Designing a nanobody against a Rieske domain protein

A phenylalanine sits on a loop just beyond a valine-rich strand in our target, the Rieske 2Fe-2S domain-containing protein of Thiospirillum jenense. That ring, the strand and a nearby helix bearing glutamates outline the site for our binder, a nanobody.

Target sequence: MVAVAWVNELAEGQFKQVEVNGQAFIIAEAHGLIYALADQCGHEDYPLSYGCIHGDTIKCSLHGSRFDLLTGFPLDEPAELPVPVYRVVVGFDRVWIDPREPVDPEEYYHEVKGY

Starting binder: QVQLVESGGGSVQAGGSLRLSCAASGNIDSDYVIGWFRQAPGKEREGVAALLLKDDTPYYADSVKGRFTVSLDNAKNTVYLQMNSLKPEDTALYYCAAARRRRPQIYLPEENYDYWGQGTQVTVSA

Computed backbone of the complex, before any changes:
């Protein structure tokens, strides 16, 4: 687990790009939850961080596809492949992820939504 | 209901070691997080370490990382805080706390914890 942000750096509807070992991620806050995704629009090299958050989604500014913040799954064409997502832990005033271990979206969905 | 009893506090010289115990009883299961907190005189209570019981995943504050280790003894329902290389700034009243997960992400700040122990004093002399 690596600390990638301070909790007070985030606000509802905002995100930031972070780098860990040369790999870029998005850390986003929506509806009181914090999400972590790879900063990549599908298979393309286009940064997802150039986009915007709308509700529980992030929209790629290149081709307008929306991705679910929790699962990384595309909701709109032309995107067909999910963006990798990462488990988030909040503690010690920090936001933590494991950049080497993307989650299984179905398992993470149940873990997060089971509350 | 969950009940927590800390033990193992005491006085030690700088560089020494102590092991705190948090004995848990009641309806505790793998959906719980056990946290260790401390409060030094004149300061706010701060998180020190936490252990997710589901998979034994530990988390540490930067100030104790590499010196403190949190672990679980399932047979005794006891969480330990092994404190090595103690410094005078580690002097505090140490609490263990328990929370059943209530947030969609894993949330370790103290307001998440429902059950608290009485605290055990640790004093580290220069």
């Amino acid at each position: 687990m690596v600390a990638v942000a301070w909790v007070n750096e985030l606000a509802e509807g905002q995100f930031k790009q972070v780098e860990v070992n040369g790999q870029a991620f998005i850390i986003a806050e929506a509806h009181g939850l914090i999400y972590a995704l790879a900063d990549q629009c599908g298979h393309e090299d286009y940064p997802l961080s150039y986009g915007c958050i709308h509700g529980d989604t992030i929209k790629c500014s290149l081709h307008g596809s929306r991705f679910d913040l929790l699962t990384g799954f595309p909701l709109d064409e032309p995107a067909e492949l999910p963006v990798p997502v990462y488990r988030v832990v909040v503690g010690f005033d920090r936001v933590w992820i494991d950049p080497r271990e993307p989650v299984d979206p179905e398992e993470y969905y149940h873990e997060v939504k089971g509350y | 209901q969950v009940q927590l009893v800390e033990s193992g506090g005491g006085s030690v010289q700088a560089g020494g070691s102590l092991r705190l115990s948090c004995a848990a009883s009641g309806n505790i299961d793998s959906d719980y997080v056990i946290g260790w907190f401390r409060q030094a005189p004149g300061k706010e209570r701060e998180g020190v370490a936490a252990l997710l019981l589901k998979d034994d995943t530990p988390y540490y504050a930067d100030s104790v990382k590499g010196r403190f280790t949190v672990s679980l003894d399932n047979a005794k329902n006891t969480v330990y805080l092994q404190m090595n290389s103690l410094k005078p700034e580690d002097t505090a009243l140490y609490y263990c706390a328990a929370a059943r997960r209530r947030r969609p992400q894993i949330y370790l700040p103290e307001e998440n914890y429902d059950y608290w122990g009485q605290g055990t004093q640790v004093t580290v002399s220069a």

Every structure and every effect on binding here is computed, not measured. Residues are numbered sequentially along each chain, without an antibody numbering scheme. Mutations are always in the binder, and each variant is compared with the baseline, the best design so far.

1. Would the binder bind better or worse after Ala50 to Val, in CDR2? Result: Worse, by prediction. Alanine only grazes target Phe92, and with valine the binder cannot be placed reliably, so the contacts offer no explanation.

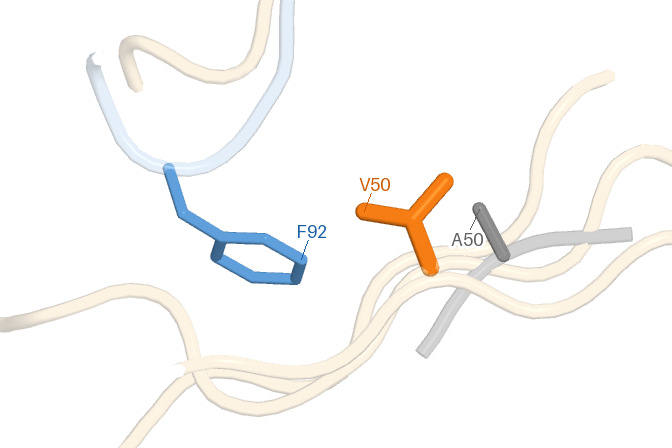
Ala50 to Val beside target Phe92, with the old side chain gray, the new one orange and the target blue. Dashes in these pictures mark polar contacts in a single prediction; the text follows the consensus of the predictions, so the two can differ.

2. How would binding shift if CDR3 took on Arg101 to Phe and Leu108 to Asn? Result: It would likely weaken. Arg101 forms a salt bridge with target Glu111, while Leu108 lies along target Val89 through Phe92. The mutations remove a charge and a hydrophobic side chain, and no dependable pose emerges. Either could be responsible.

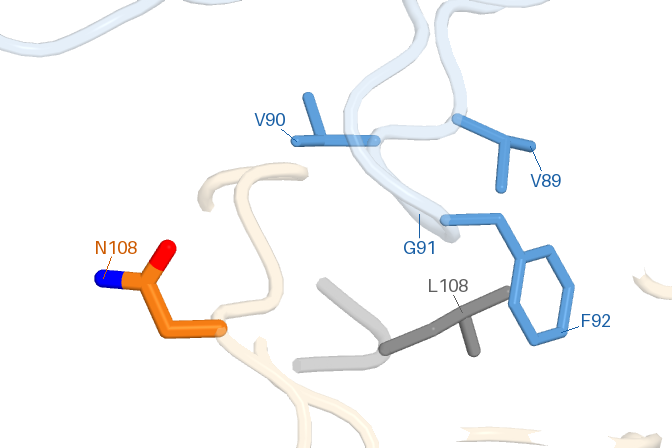
Leu108 to Asn, overlaid on the earlier pose, with target Val89 through Phe92.

3. What consequence does Gln105 to Thr, in CDR3, have for binding? Result: Predicted binding becomes weaker. Glutamine only brushes target Leu33, Ile34, Val88 and Val90, which hardly explains why the variant's placement becomes uncertain.

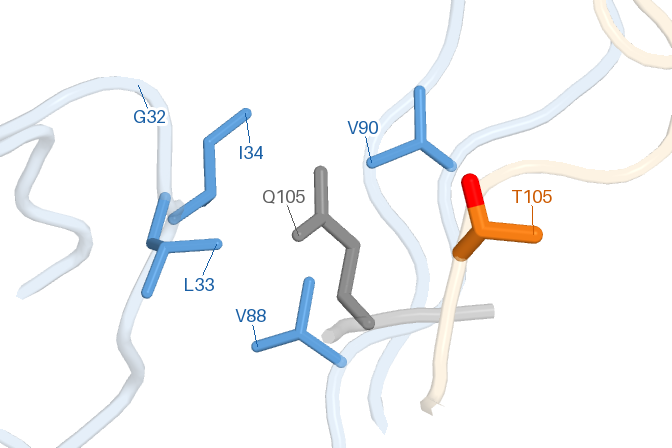
Gln105 to Thr, overlaid on the earlier pose, near target Leu33, Ile34, Val88 and Val90.

4. Would binding be better or worse after Arg101 to Glu? Result: Worse, the model suggests, and no convincing pose remains. An acid replaces the salt-bridge partner of target Glu111, so the starting pose may depend on that charge pairing.

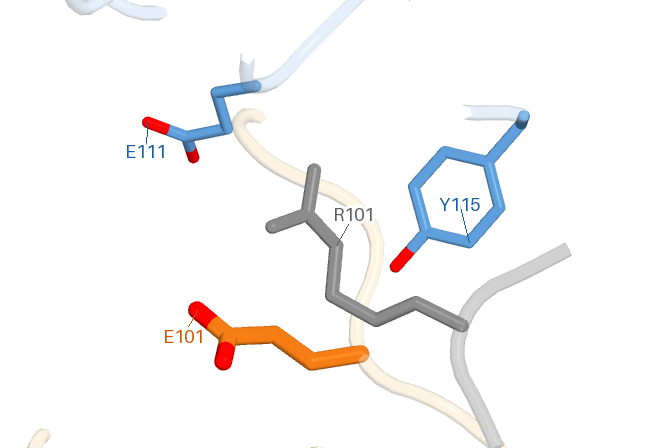
Arg101 to Glu, overlaid on the earlier pose, with target Glu111 and Tyr115.

5. How would binding shift with Tyr59 to Trp in CDR2 and Pro104 to Tyr in CDR3? Result: It is expected to weaken. Tyr59 rests against target Met1, Val89 and Phe92, and Pro104 against target Leu33 and Val112. Larger rings may not fit, but there is no trustworthy pose to check.

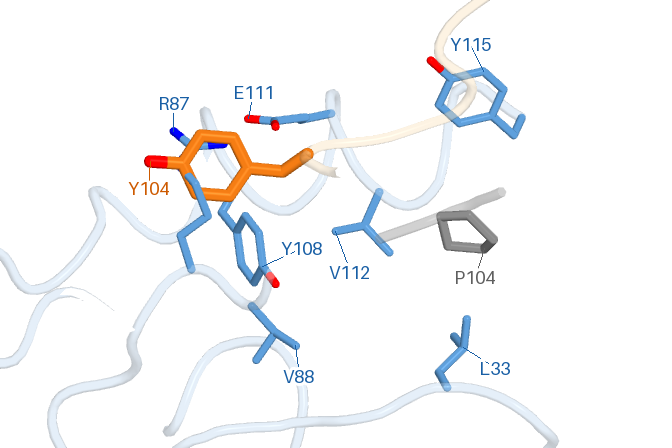
Pro104 to Tyr, overlaid on the earlier pose, near target Leu33, Tyr108 and Val112.

6. What does Ala99 to Leu, at the base of CDR3, do to binding? Result: Predicted binding becomes much stronger, and this variant becomes the baseline. Neither side chain keeps steady contact with the target, yet the pose shifts. Binder Pro104 leaves target Leu33 and Val112 for target Val103 and gains a backbone hydrogen bond with target Val88, while binder Asp55 approaches target Asp98. Leucine presumably acts indirectly, by changing how the loop sits.

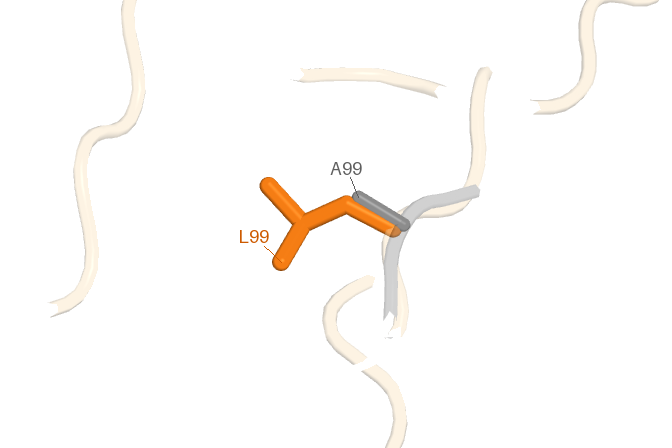
Ala99 to Leu, with the old binder overlaid on the new pose and no target residue close enough to draw.

7. Would the binder do better or worse with Arg101 to Ile and Gln105 to Thr? Result: Better, by prediction, and both are kept. In the shifted pose, Arg101 pairs with target Glu107 but lies near the positive target Arg87, which isoleucine merely grazes. Gln105 leans on target Tyr35, whereas threonine meets target Val88 and hydrogen-bonds to the backbone of target Ile34. Binder Pro104 also gains contacts with target Val85 and Arg87. Threonine alone loses in variant 3, so the new pose or the partner mutation probably matters.

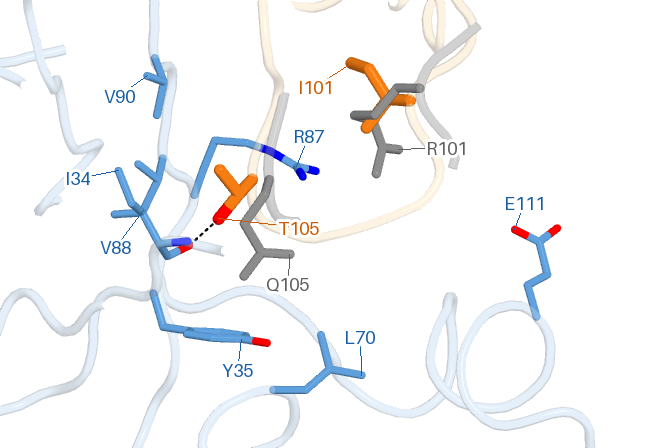
Gln105 to Thr and Arg101 to Ile, with target Ile34, Tyr35, Arg87 and Val88.

8. How would binding shift with Ala50 to Phe? Result: It is predicted to strengthen, and the mutation joins the baseline. Where alanine scarcely reaches target Phe92, phenylalanine packs against it, while binder Tyr59 and Leu108 give up that contact. Pairing two aromatic rings may offer what valine could not, although valine was tried before the pose shifted.

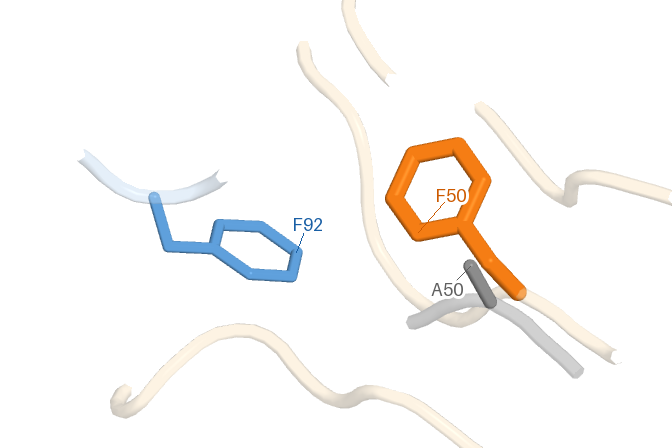
Ala50 to Phe beside target Phe92.

9. What consequence does Leu52 to Trp, in CDR2, have? Result: Modelled binding becomes weaker. Leucine lightly touches target Val89. Tryptophan lies against target Arg87, but binder Tyr59 loses target Trp96, suggesting that the added bulk disturbs neighboring packing.

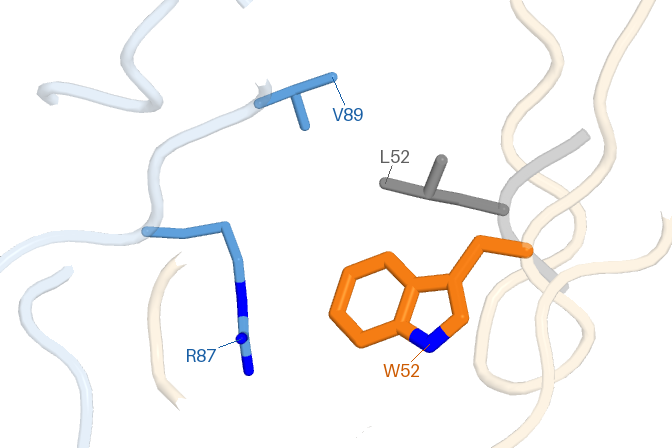
Leu52 to Trp with target Arg87 and Val89.

10. Would binding be better or worse after Tyr59 to Ile and Pro104 to Leu? Result: Worse, as computed. Isoleucine keeps tyrosine's partners and adds target Phe92. Leucine loses proline's contact with target Val85 and its backbone hydrogen bonds to target Arg87 and Val88. That casts suspicion on position 104, though this pair cannot settle it.

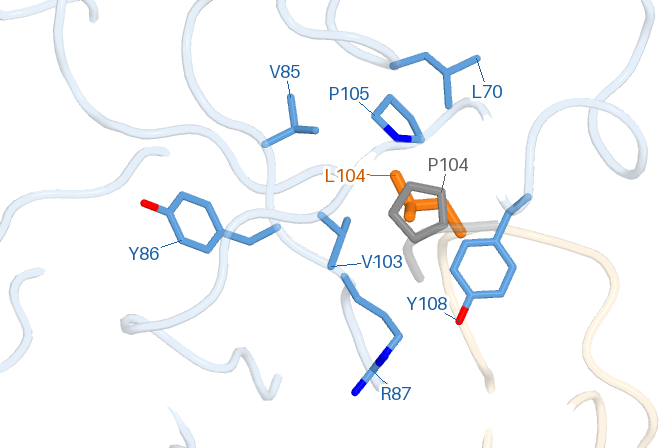
Pro104 to Leu among target Leu70, Val85, Arg87, Val103 and Tyr108.

11. How would binding shift with Pro104 to Trp? Result: It is expected to weaken greatly. Proline nestles among target Leu70, Val85, Val103 and Tyr108. Tryptophan keeps most of these but loses target Val85, and binder Arg102 and Arg103 lose their bonds to target Glu111 and Arg87, respectively. The large ring probably displaces the loop.

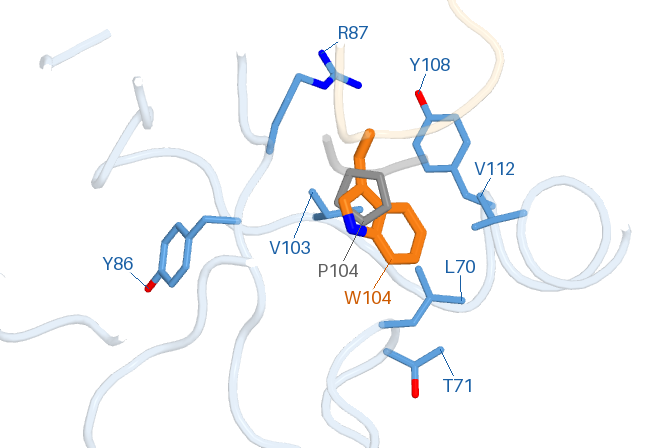
Pro104 to Trp among target Leu70, Arg87, Val103 and Tyr108.

12. What does Pro104 to Leu do by itself? Result: Predicted binding becomes much weaker. Leucine leaves target Leu70 and Val85 and contacts target Glu111, which loses its salt bridges with binder Arg100 and Arg102. Hydrophobicity seems insufficient here, and proline's compact, rigid ring may be what holds the loop in place.

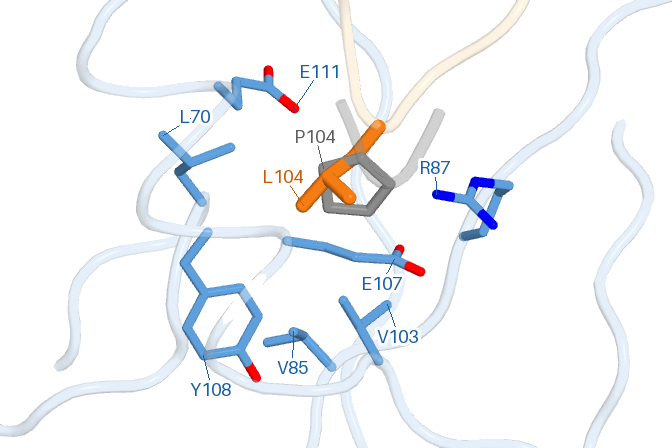
Pro104 to Leu with target Leu70, Val85, Val103, Tyr108 and Glu111.

13. Would the binder bind better or worse after Tyr107 to Gln, in CDR3? Result: Worse, the model indicates. Tyrosine covers target Leu33 and Val90 and hydrogen-bonds to the backbone of target Ile34. Glutamine only skims this patch, plausibly because a flexible polar chain is a poor substitute for a broad ring.

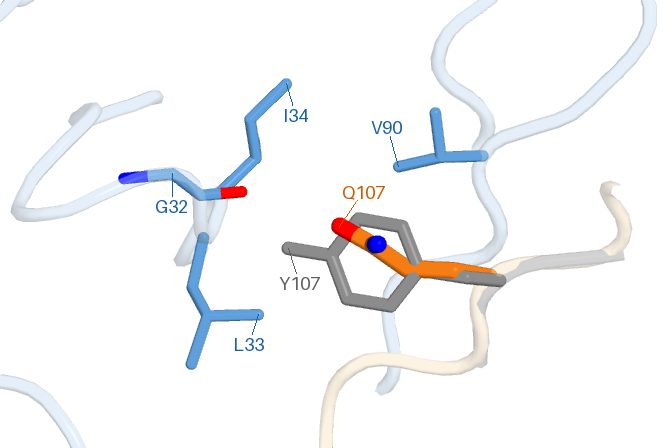
Tyr107 to Gln near target Gly32, Leu33, Ile34 and Val90.

14. How would binding shift with Lys54 to His in CDR2 and Arg102 to Tyr in CDR3? Result: It is predicted to stay about the same, so the baseline stands. Histidine drops lysine's faint contact with target Glu107. Tyrosine gives up arginine's salt bridge to target Glu111 but lies against both that residue and target Val112, perhaps an even trade.

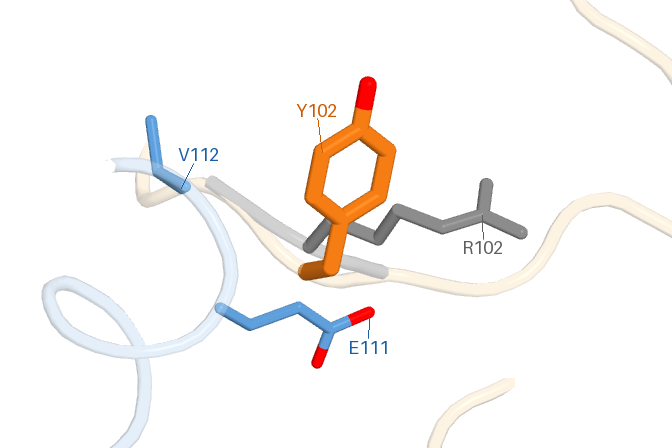
Arg102 to Tyr with target Glu111 and Val112.

15. What consequence does Thr105 to Asp have? Result: Computed binding becomes far weaker. Aspartate still touches target Val88 but loses the hydrogen bond to target Ile34, and binder Arg102 and Arg103 lose contacts too. A negative charge is probably costly beside backbone carbonyls and hydrophobic side chains.

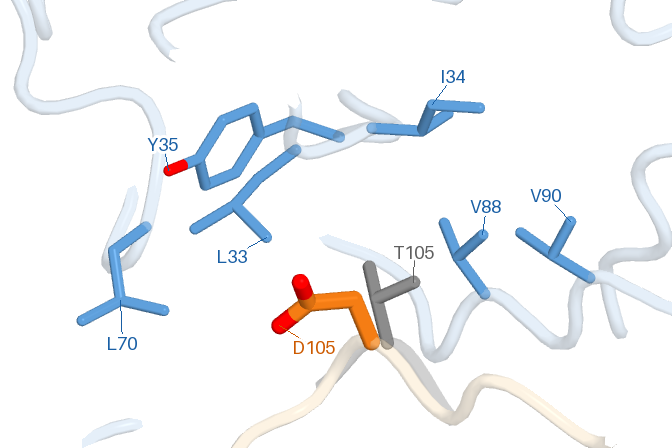
Thr105 to Asp near target Ile34, Tyr35 and Val88.

16. Would binding be better or worse after Pro104 to Tyr and Leu108 to Tyr? Result: Far worse, by prediction. The pose shifts, and Tyr104 abandons proline's pocket and hydrogen bonds to rest on target Glu111, whose salt bridges break. Tyr108 keeps the backbone bond to target Val90 but loses target Gly91. This echoes the other proline replacements, though both mutations may contribute.

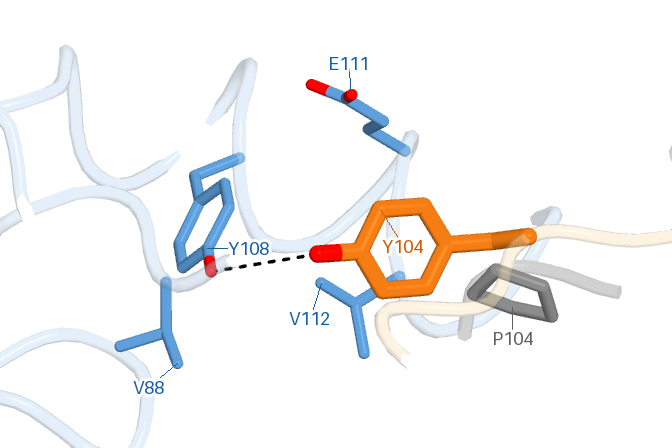
Pro104 to Tyr, with the old binder overlaid on the new pose, near target Val88, Tyr108, Glu111 and Val112.

17. How would binding shift with Asp55 to Ser, in CDR2? Result: It is expected to weaken. Aspartate sits near the like-charged target Asp98, while serine has no steady partner. With that apparent repulsion gone and binder Lys54 gaining a salt bridge to target Glu107, the contacts do not explain the loss.

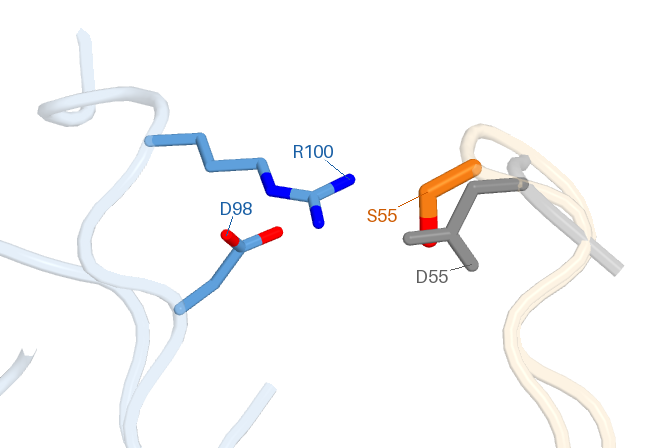
Asp55 to Ser with target Asp98 and Arg100.

18. What does Tyr107 to Leu do to binding? Result: Predicted binding becomes weaker. Leucine keeps target Val90 but loses target Leu33 and the hydrogen bond to target Ile34. Taken with glutamine, this suggests that the position benefits from both tyrosine's ring and its hydroxyl.

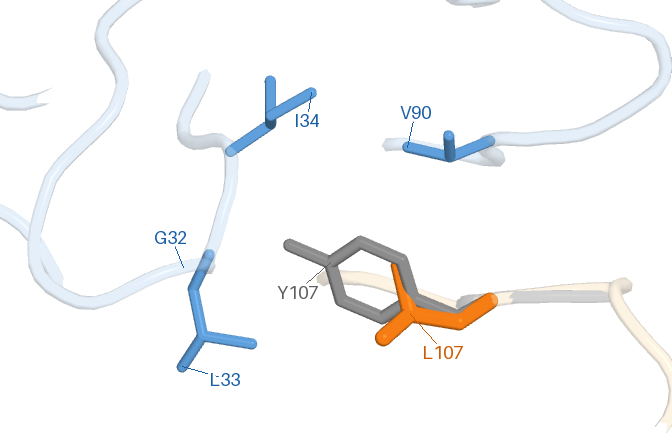
Tyr107 to Leu near target Gly32, Leu33, Ile34 and Val90.

The best design overall is variant 8, which carries Ala50 to Phe, Ala99 to Leu, Arg101 to Ile and Gln105 to Thr. Its interface is modelled with confidence, and it is predicted to bind far better than the starting binder.

Final binder: QVQLVESGGGSVQAGGSLRLSCAASGNIDSDYVIGWFRQAPGKEREGVAFLLLKDDTPYYADSVKGRFTVSLDNAKNTVYLQMNSLKPEDTALYYCAALRIRRPTIYLPEENYDYWGQGTQVTVSA

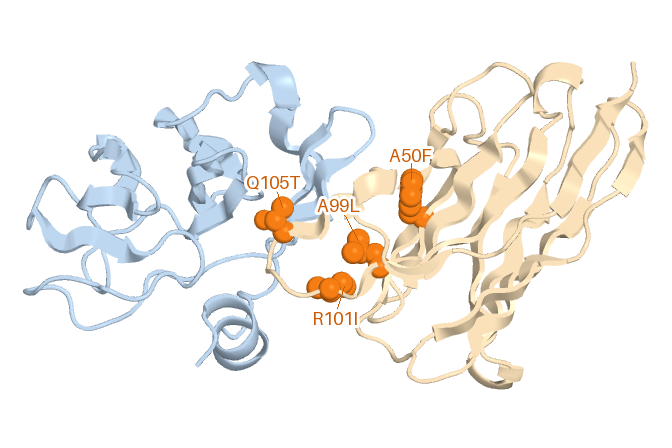
The final complex, with the target pale blue, the binder pale orange and the side chains that differ from the start as orange spheres.

So what does this target want? The predictions favor a CDR3 whose backbone, at Pro104, Ile106 and Leu108, pairs with the target strand at Val88 and Val90. They prefer compact proline at 104 in the hydrophobic pocket, with neutral Thr105 and aromatic Tyr107 hydrogen-bonding to the backbone of target Ile34. Binder Leu99 appears to support this pose indirectly, and Ile101 is favored together with Thr105.

Around that core, the predictions favor an aromatic ring at binder position 50 against target Phe92. Binder Tyr59 covers target Met1, Val89 and Trp96, and binder Arg100 and Arg102 pair with target Glu111, although the bridge from 102 seems replaceable. They disfavor larger side chains at binder position 104, tryptophan at 52, an acid at 105, glutamine or leucine at 107, and serine in place of Asp55.